The target is a Topo IIA-type catalytic domain-containing protein from Alphaproteobacteria, or possibly one domain of it.

Target sequence: MSKNVVAPPPPKAPEIEPVELREALEERYLAYALSTIMHRALPDVRDGLKPVHRRLLHVMQLLRLDPNAAFKKSAKIVGDVMGGYHPHGDQSIYDALVRLAQDFSSRYPLVDGQGNFGNIDGDGAAAYRYTEARMTDVAGLLLDGLDEDTVDFRPNYDGSVQEPVVLPGAFPNLLANGATGIAVGMATSIPPHNAAELCDAALHLIKFPNAGVDKLAQFVIGPDFPTGGIVIDSRDSIVEAYRTGKGGFRVRARWTQEELGRGGWQIVITEIPYMVQKSKLIERVA

Starting minibinder sequence: MIFSKDKKPVLSFFARKNEDGDYYLIFFVYNPLDDKTIERLEKIFEYIKRFGGSNFSRKRVLIR

Structure prediction before any mutation:
């Protein structure tokens, strides 16, 4: 079932060729099979994007919604994605746009939203006729190079236009923003990470292509969640999770005590664990 | 990003599923990098580090 027993060494001289060739072919075949059978549910490992998110960014680029541009109605963006690229319900497209804009859902939001995009309490976003959006600088980094023939394009669902297979930019979106997905025979749960730490690890790997997980974990010290919190696992446990792919990460809330007037006080929870609703956390501490 | 004539990515970050169905962190360089590509990547990464690392001074891992 699983094709990955141990993290392979970086590709290199002929002496590692048989094992890494087999793994490279199996990984490419698996990625191809997933893209043809279950492309909606799992991100592409190269840019960390599911098809709906990539289509959103591509459309926003075609609409010239750069970070300095005027915001545009979400209805226009959703309509163009649905009409040209994503022949499914408009609500699922809008839900995807909203998640890219929420700084409690995405560590490095790709969408800059104007209007009610929901909150950490579980309140939903306003309907798409009432919100506006444009891209963030991070989205621009993912799109960098797209107009320079850097990636393959393929026909859309009816052959009328082309769409990119993957976004070419160097921003490490898969690991920075994380990913979740469930498909037949496969599941992924990748926590978000600090982009600066990822870049330091990447710079080291460029210079030392044979660097192992233990060394790279000196740069990437653990997950970095958009809601904050404190990872309480030991250093050895974190490194073992990176080495083996097993284990989870325990995250504790961060809080402070505030003095109220007239001798009162209260606990202010300033950061809650990722994907935990504020109301449910309050129930547990009450 | 600059690609070779084969339109291959020059650097990727990914997780790979192990035999037990869990993932572990893997960084992978797909192709040898020329000096121009390395220089471009270094500039982009230094830019990312400026905004991507703004919160790194706050302790977020209790046990180091």
């Amino acid at each position: 079932m699983s094709k990955n027993v141990v993290a392979p060494p970086p590709p290199k001289a002929p002496e590692i060729e048989p094992v890494e060739l087999r793994e490279a072919l199996e990984e490419r075949y698996l990625a191809y099979a997933l893209s043809t059978i279950m492309h909606r549910a799992l991100p592409d490992v190269r840019d960390g994007l599911k098809p709906v998110h990539r289509r959103l960014l591509h459309v926003m680029q075609l609409l010239r919604l750069d970070p300095n541009a005027a915001f545009k109605k979400s209805a226009k963006i959703v309509g163009d994605v649905m009409g040209g690229y994503h022949p499914h319900g408009d609500q699922s497209i809008y839900d995807a746009l909203v998640r890219l804009a929420q700084d409690f859902s995405s560590r490095y939001p790709l969408v800059d939203g104007q209007g009610n995009f929901g909150n950490i309490d579980g309140d939903g976003a306003a309907a798409y006729r009432y919100t506006e959006a444009r891209m963030t600088d991070v989205a621009g980094l993912l799109l960098d190079g797209l107009d320079e023939d850097t990636v393959d394009f393929r026909p859309n669902y009816d052959g009328s236009v082309q769409e990119p297979v993957v976004l070419p930019g160097a921003f490490p979106n898969l690991l920075a923003n994380g990913a979740t997905g469930i498909a037949v025979g496969m599941a992924t749960s990748i926590p978000p990470h600090n982009a600066a730490e990822l870049c330091d690890a990447a710079l080291h790997l460029i210079k030392f292509p044979n660097a192992g997980v233990d060394k790279l974990a000196q740069f990437v010290i653990g997950p970095d969640f958009p809601t904050g919190g404190i990872v309480i696992d030991s250093r050895d446990s974190i490194v073992e999770a990176y080495r083996t792919g097993k284990g989870g990460f325990r995250v504790r809330a961060r809080w402070t005590q505030e003095e109220l007037g007239r001798g009162g006080w209260q606990i202010v929870i300033t950061e809650i664990p990722y994907m935990v609703q504020k109301s449910k956390l309050i129930e547990r501490v009450a | 990003m600059i690609f070779s004539k084969d339109k291959k990515p020059v650097l990727s970050f990914f997780a790979r599923k192990n035999e037990d169905g869990d993932y572990y962190l893997i960084f992978f360089v797909y192709n040898p990098l020329d000096d121009k590509t390395i220089e471009r990547l270094e500039k982009i990464f230094e830019y990312i580090k400026r905004f991507g690392g703004s919160n790194f001074s706050r302790k977020r891992v209790l046990i180091r």

All structures and effects on binding described here come from computation, and none has been measured.

The first step makes Tyr24→Phe + Tyr30→Ile in the binder. Tyr24, in the second strand, rests on target Gly245, while loop residue Tyr30 only grazes target Glu27. Predicted binding is essentially unchanged, and the starting sequence remains the working design. Phe24 reaches target Ile190, Pro191, Tyr242 and Phe249, and Ile30 meets Leu205. The binder also shifts and its Phe27 leaves target Leu216, which may offset the added nonpolar contact.

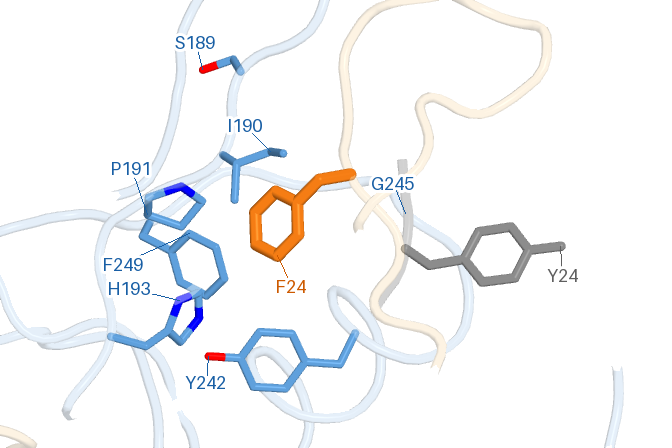
Tyr24→Phe near target Ile190, Tyr242 and Phe249, with the old side chain gray, the new one orange and target residues blue. These views use one predicted model apiece and draw its polar contacts as dashes; only those that persist from model to model count as bonds in the text.

Next comes Asp22→Tyr + Tyr24→Gln + Phe27→Ile + Gly52→Val. In the second strand, Asp22 touches target Lys246, Tyr24 touches Gly245, and Phe27 lies against Leu205 and Leu216. Gly52, in the helix, makes a backbone hydrogen bond to target Tyr108. The modelled interaction gets much stronger, and this becomes the working design. Ile27 settles against target Ala201, Ala202 and Leu205, and Val52 against Tyr108, Ala195 and Ala196, while Tyr22 and Gln24 make little contact. Fitting branched side chains against small alanines is a plausible cause, though no mutation is isolated.

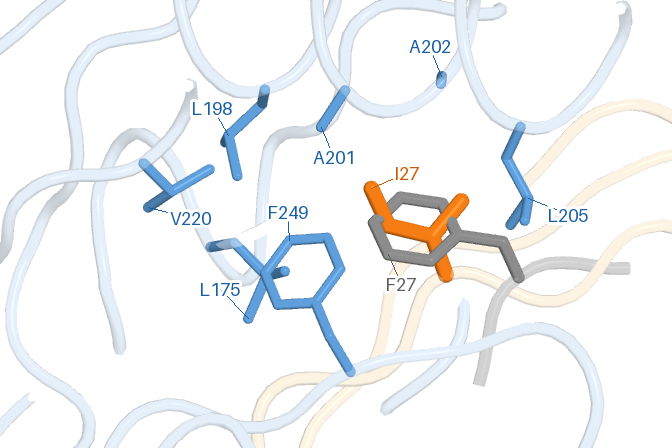
Phe27→Ile beside target Ala201, Ala202 and Leu205.

Tyr23→Ile + Ile26→Val + Gly53→Leu follows. Strand residue Tyr23 contacts target Ser189 and Ile190, Ile26 brushes Leu175, and helical Gly53 has no lasting partner. The variant ranks better, and all three mutations are carried forward. Ile23 now touches target Met186, Val26 stays clear, and Leu53 covers Ala196. Leucine may help both by extending the nonpolar contact and by favoring a helix more than glycine does.

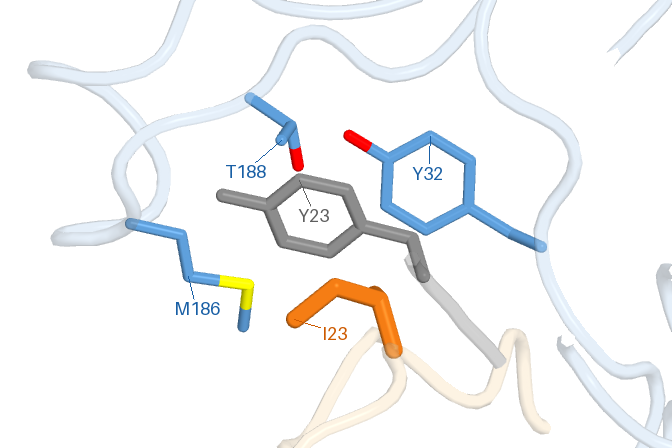
Tyr23→Ile near target Met186 and Thr188, with the old binder overlaid on the new pose.

The fourth step combines Ala15→Pro + Lys17→Arg + Val52→Ile + Leu62→Phe. Ala15 and Lys17, in the first strand, lie near target Ile190 and Met186, respectively, and Val52 sits against Tyr108, Ala195 and Ala196. In the C-terminal tail, Leu62 touches target Ile230 and pairs its backbone with Gly229 and Val231. The set is predicted to weaken binding greatly and is dropped. Ile52 keeps the same partners, Pro15 meets target Val45, and Arg17 finds none. Phe62 loses the backbone pairing, and binder Arg60 its salt bridge to target Asp224. A loosened tail and a strand-disrupting proline are both possible causes.

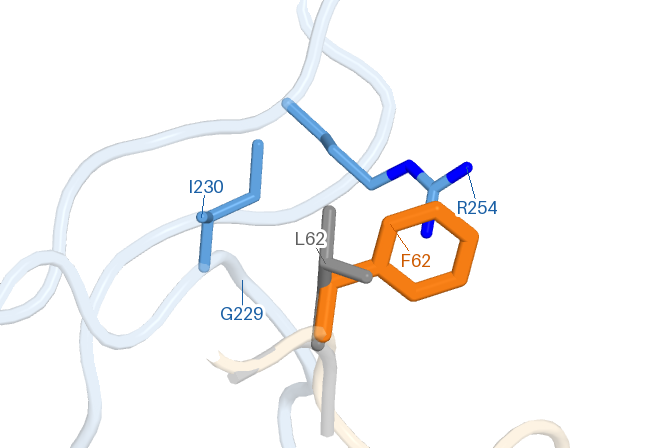
Leu62→Phe near target Gly229, Ile230 and Arg254.

Phe56→Glu + Val61→Tyr also alters the tail. Phe56 leans on target Tyr108 and Val138, while Val61 contacts Asp224, Phe225 and Gly228 and hydrogen-bonds to Asp224 through its backbone. The result is computed to be unfavorable, so the working design stands. Glu56 forms a salt bridge with target Arg107, and Tyr61 moves to Arg254. An exposed ion pair probably cannot repay the lost nonpolar and backbone contacts.

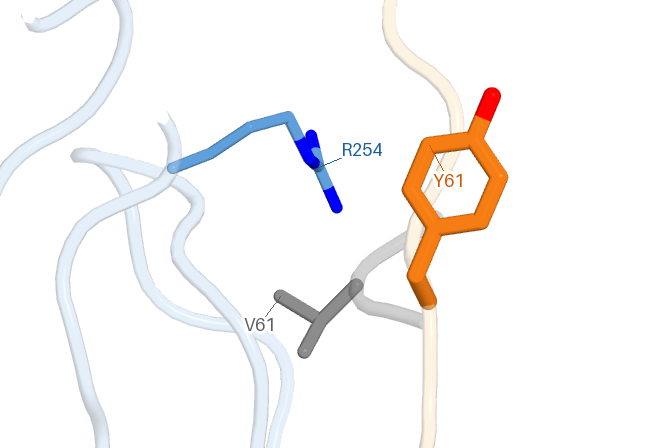
Val61→Tyr beside target Arg254, with the old binder superimposed on the new pose.

The next step is Leu41→Tyr + Tyr47→Arg + Lys59→Gly + Arg60→Lys. In the helix, Leu41 touches target Ile206 and Tyr47 touches Leu141. Lys59 lies near the like-charged target Arg254, and Arg60 forms salt bridges with Glu197 and Asp224 and hydrogen bonds to the backbone of Gly222 and Pro223. This variant ranks far worse and is discarded. Tyr41 retains little contact, Arg47 pairs with target Asp144, and Gly59 bonds to Asp224. Lys60 loses the whole arginine network and ends up near Arg254, suggesting that positive charge alone cannot replace a guanidinium group able to bond in several directions.

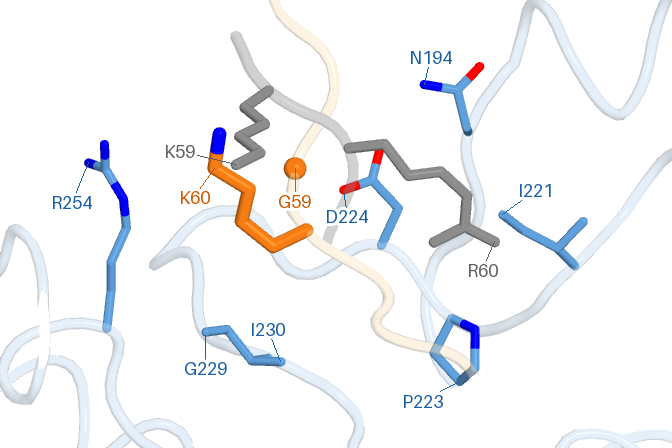
Arg60→Lys and Lys59→Gly near target Pro223, Asp224 and Arg254.

Ile23→Ser + Ile48→Leu + Leu53→Arg + Phe56→Ile replaces four nonpolar residues. Ile23 contacts target Met186, Ile48 contacts Ala170, Phe171 and Cys199, Leu53 covers Ala196, and Phe56 meets Tyr108 and Val138. Together the mutations are predicted to destabilize the complex severely, and none is kept. Leu48 trades target Ala170 for Leu141 and Arg53 bridges to Asp200, but Ser23 and Ile56 only skim the target. The loss of nonpolar contact at several sites is the likely cost.

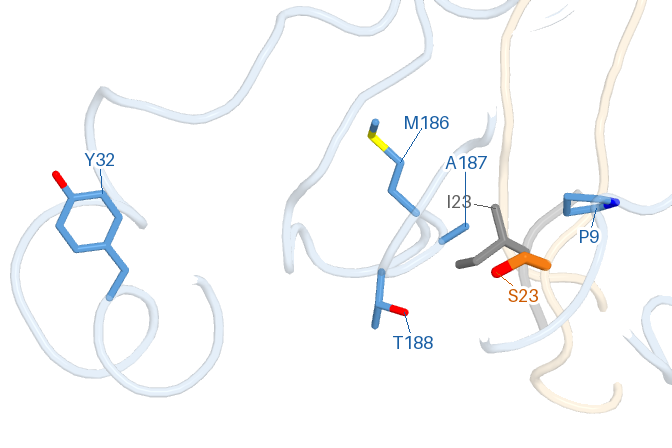
Ile23→Ser near target Met186 and Thr188.

The eighth step introduces Ser12→Tyr + Arg16→Lys + Leu41→Met + Lys49→Asp. Strand residues Ser12 and Arg16 have no consistent partners, Leu41 touches target Ile206, and helical Lys49 lies on Ala196 and forms a salt bridge with Asp200. The modelled interaction gets far weaker, and the variant is set aside. The binder can no longer be placed reliably, so its new contacts are unknown. Repulsion between Asp49 and target Asp200 is a reasonable but unconfirmed explanation.

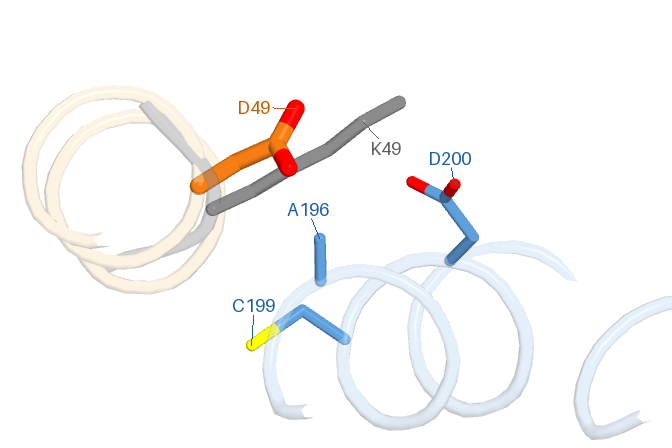
Lys49→Asp with target Ala196, Cys199 and Asp200.

Phe3→Val + Phe45→Leu shrinks two side chains. Phe3, in the N-terminal loop, touches target Val151 and Val166, and helical Phe45 spans Cys199, Ala202, Leu203 and Ile206. The ranking hardly moves, and the working design is retained. Val3 detaches, while Leu45 keeps its partners except Ile206. Either both rings are dispensable or opposing effects cancel.

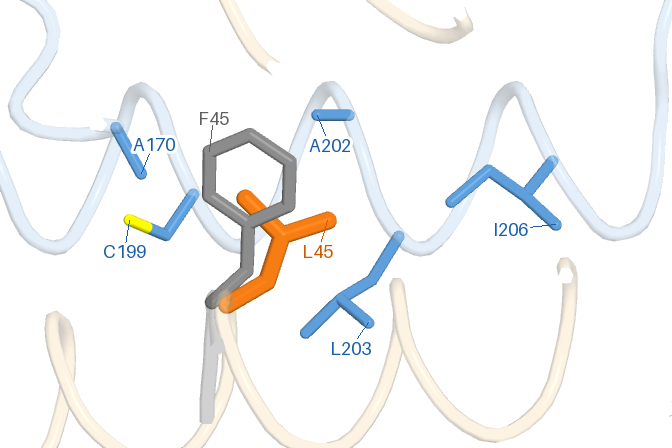
Phe45→Leu against target Cys199, Ala202, Leu203 and Ile206.

In Lys7→Arg + Phe13→Tyr + Leu62→Glu + Arg64→Ala, the original Lys7 bridges to target Asp149 and Asp152. Strand residue Phe13 nestles among target Pro172, Leu175, Leu198 and Ala202, while Leu62 and Arg64 both pair with the backbone of Val231. The combination is computed to be highly unfavorable and is not adopted. Arg7 keeps the salt bridges and Ala64 the backbone bond. Glu62 gains a bridge to target Arg254 but loses its bond to Gly229, and Tyr13 loses Leu198. A hydroxyl in that nonpolar pocket may be costly, as may the accompanying separation of binder Arg60 from target Asp224.

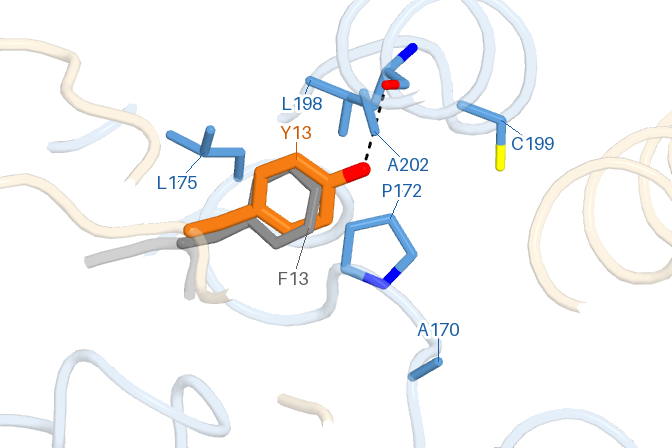
Phe13→Tyr among target Pro172, Leu175, Leu198 and Ala202.

Phe3→Met + Ile63→Ser modifies both ends of the binder. Phe3 contacts target Val151 and Val166, and Ile63 contacts Ile221, Gly222 and Val231. Binding is predicted to weaken, leaving the working design as it was. Met3 merely brushes target Thr150, and Ser63 exchanges nonpolar contact for hydrogen bonds to the backbone of Val231 and Ile232. Since an earlier variant tolerated losing Phe3, position 63 is the likelier cause.

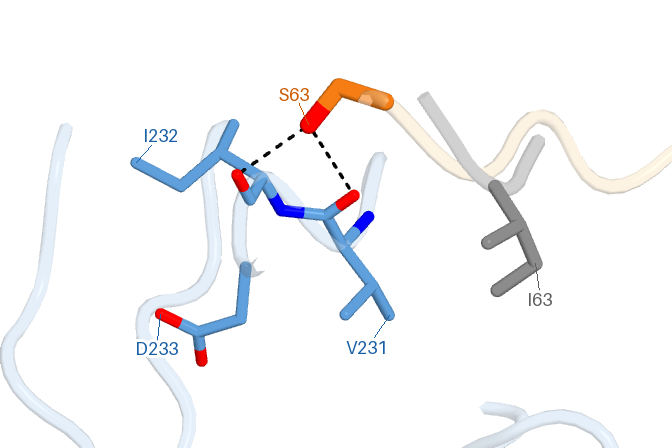
Ile63→Ser near target Val231 and Ile232, with the old binder laid over the new pose.

The twelfth step applies Phe13→Ile + Phe28→Met + Val29→Ile + Phe45→Leu. Phe13 occupies its pocket, and Phe28 makes no sustained contact. Val29, in the second strand, meets target Leu205 and Ile206, and Phe45 lies along Cys199 to Ile206. The variant ranks much worse and is rejected. Ile13 no longer reaches target Leu198 or Ala202, Ile29 only grazes Ile206, Leu45 holds just Ala202 and Leu203, and Met28 stays unengaged. As Leu45 was tolerated before, a poorer fit at 13 or 29 is the more probable reason.

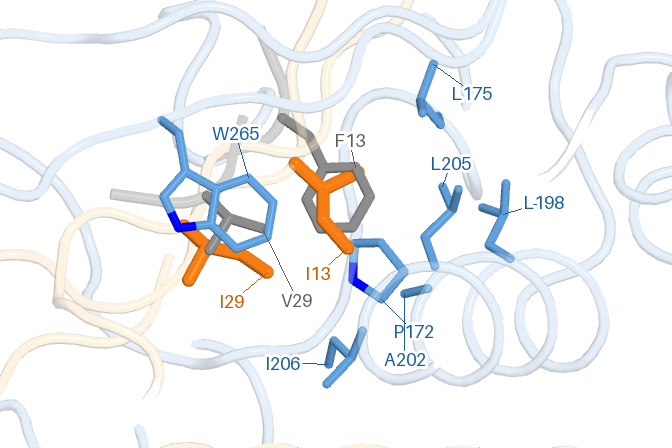
Phe13→Ile and Val29→Ile near target Leu175, Leu198, Leu205 and Ile206.

Phe14→Ser + Phe45→Leu comes next. Phe14, in the first strand, makes marginal contact with target Leu174, and Phe45 covers Cys199, Ala202, Leu203 and Ile206. The pair is predicted to stabilize the complex, and both mutations enter the working design. Ser14 touches target Val45, and Leu45 again gives up only Ile206. As the binder resettles, its Leu11 moves to target Ala202 and its Leu25 reaches Tyr242. Less bulk may allow a better seating, but the contacts do not clearly explain the gain.

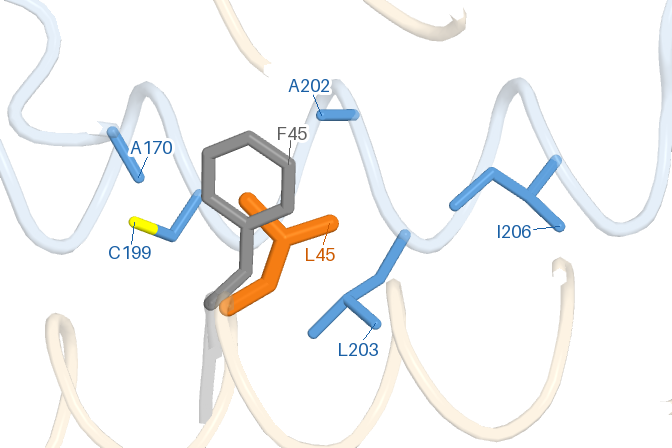
Phe45→Leu with target Ala170, Cys199, Ala202 and Leu203.

Ala15→Asn + Ile48→Val + Leu62→Met is then tested. Ala15 lightly touches target Val45, Leu174 and Ile190, Ile48 fits against Ala170, Phe171 and Cys199, and Leu62 now contacts Ile221 and Val231. The modelled interaction gets weaker, so the mutations are not retained. Asn15 remains peripheral, Val48 keeps only target Cys199, and Met62 only Val231. Valine appears too short for its site, although the loss at 62 could also matter.

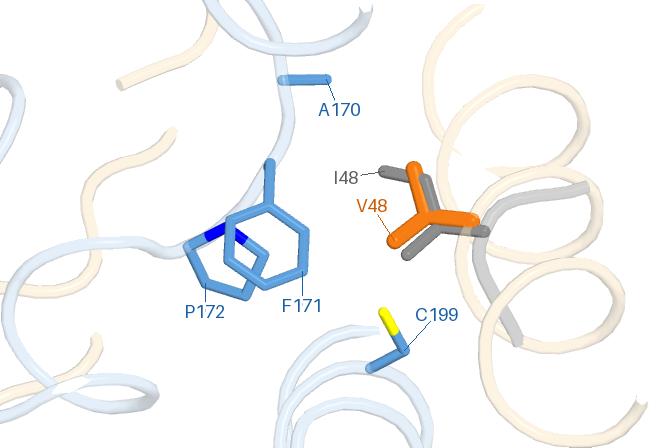
Ile48→Val beside target Ala170, Phe171 and Cys199.

Leu45→Val + Ile63→Leu makes two aliphatic exchanges. Leu45 contacts target Cys199, Ala202 and Leu203, while Ile63 lies against Ile230 and Ile232 and pairs with the backbone of Val231. This step ranks worse and is not carried forward. Leu63 preserves those contacts, whereas Val45 falls short of target Ala202. Valine's shorter reach and lower helix propensity may account for the result.

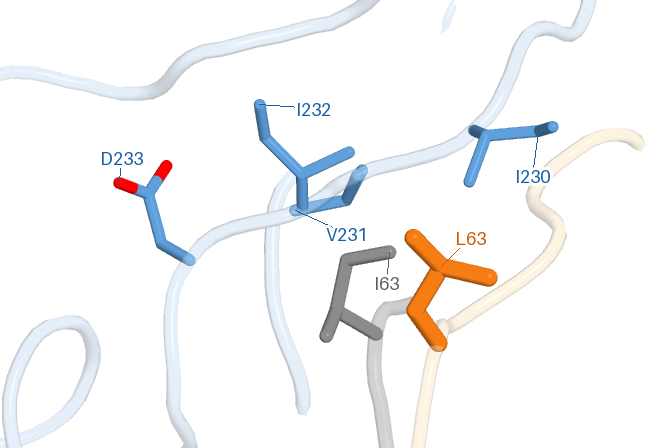
Ile63→Leu alongside target Ile230, Val231 and Ile232.

Tyr22→Phe + Glu42→Gln + Ser57→Gly removes polar or charged groups. Tyr22 rests on target Gly245 and Lys246, helical Glu42 touches Leu203, and the Ser57 backbone bonds to Arg107. Predicted binding stays about level, and the working design is unchanged. Phe22 and Gln42 keep their partners, suggesting that neither the hydroxyl nor the charge is essential. Gly57 lets go of target Arg107, but the backbone of binder Lys59 bonds to it instead.

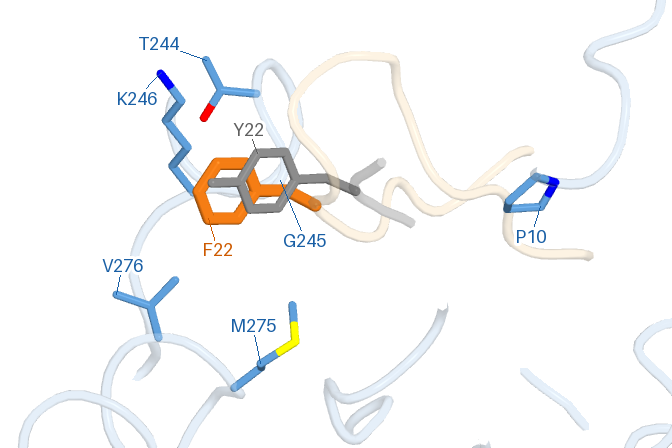
Tyr22→Phe near target Gly245 and Lys246.

The best design carries Phe14→Ser + Asp22→Tyr + Tyr23→Ile + Tyr24→Gln + Ile26→Val + Phe27→Ile + Phe45→Leu + Gly52→Val + Gly53→Leu. It ranks far better than the start, and its interface is predicted with confidence.

Final sequence: MIFSKDKKPVLSFSARKNEDGYIQLVIFVYNPLDDKTIERLEKILEYIKRFVLSNFSRKRVLIR

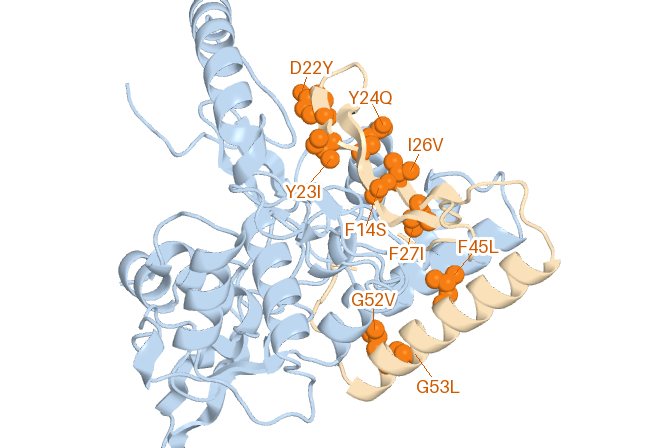
The final complex, with the target pale blue, the binder pale orange and side chains that differ from the start as orange spheres.

Although every mutation was tested in combination, the predictions favor a close nonpolar fit around the target helix spanning Ala195 to Ile206. From the binder's strands, this means phenylalanine at 13 in the pocket by target Leu175 and Leu198, and aliphatic residues at 25, 27 and 29. From its helix, it means leucine or phenylalanine at 45, isoleucine at 48, and valine and leucine at 52 and 53. Binder Phe56 adds an aromatic contact with target Tyr108 and Val138.

The favored polar anchors are binder Lys49, opposite target Asp200, and binder Arg60, near Glu197 and Asp224. Nonpolar residues at 61 to 63 accompany backbone pairing with target Gly229 and Val231. The predictions argue against shortening 45 or 48 to valine, replacing Phe13 or Arg60, placing an acid at 49, or putting aromatic rings at 61 or 62. They also disfavor trading nonpolar contacts for new salt bridges or hydrogen bonds.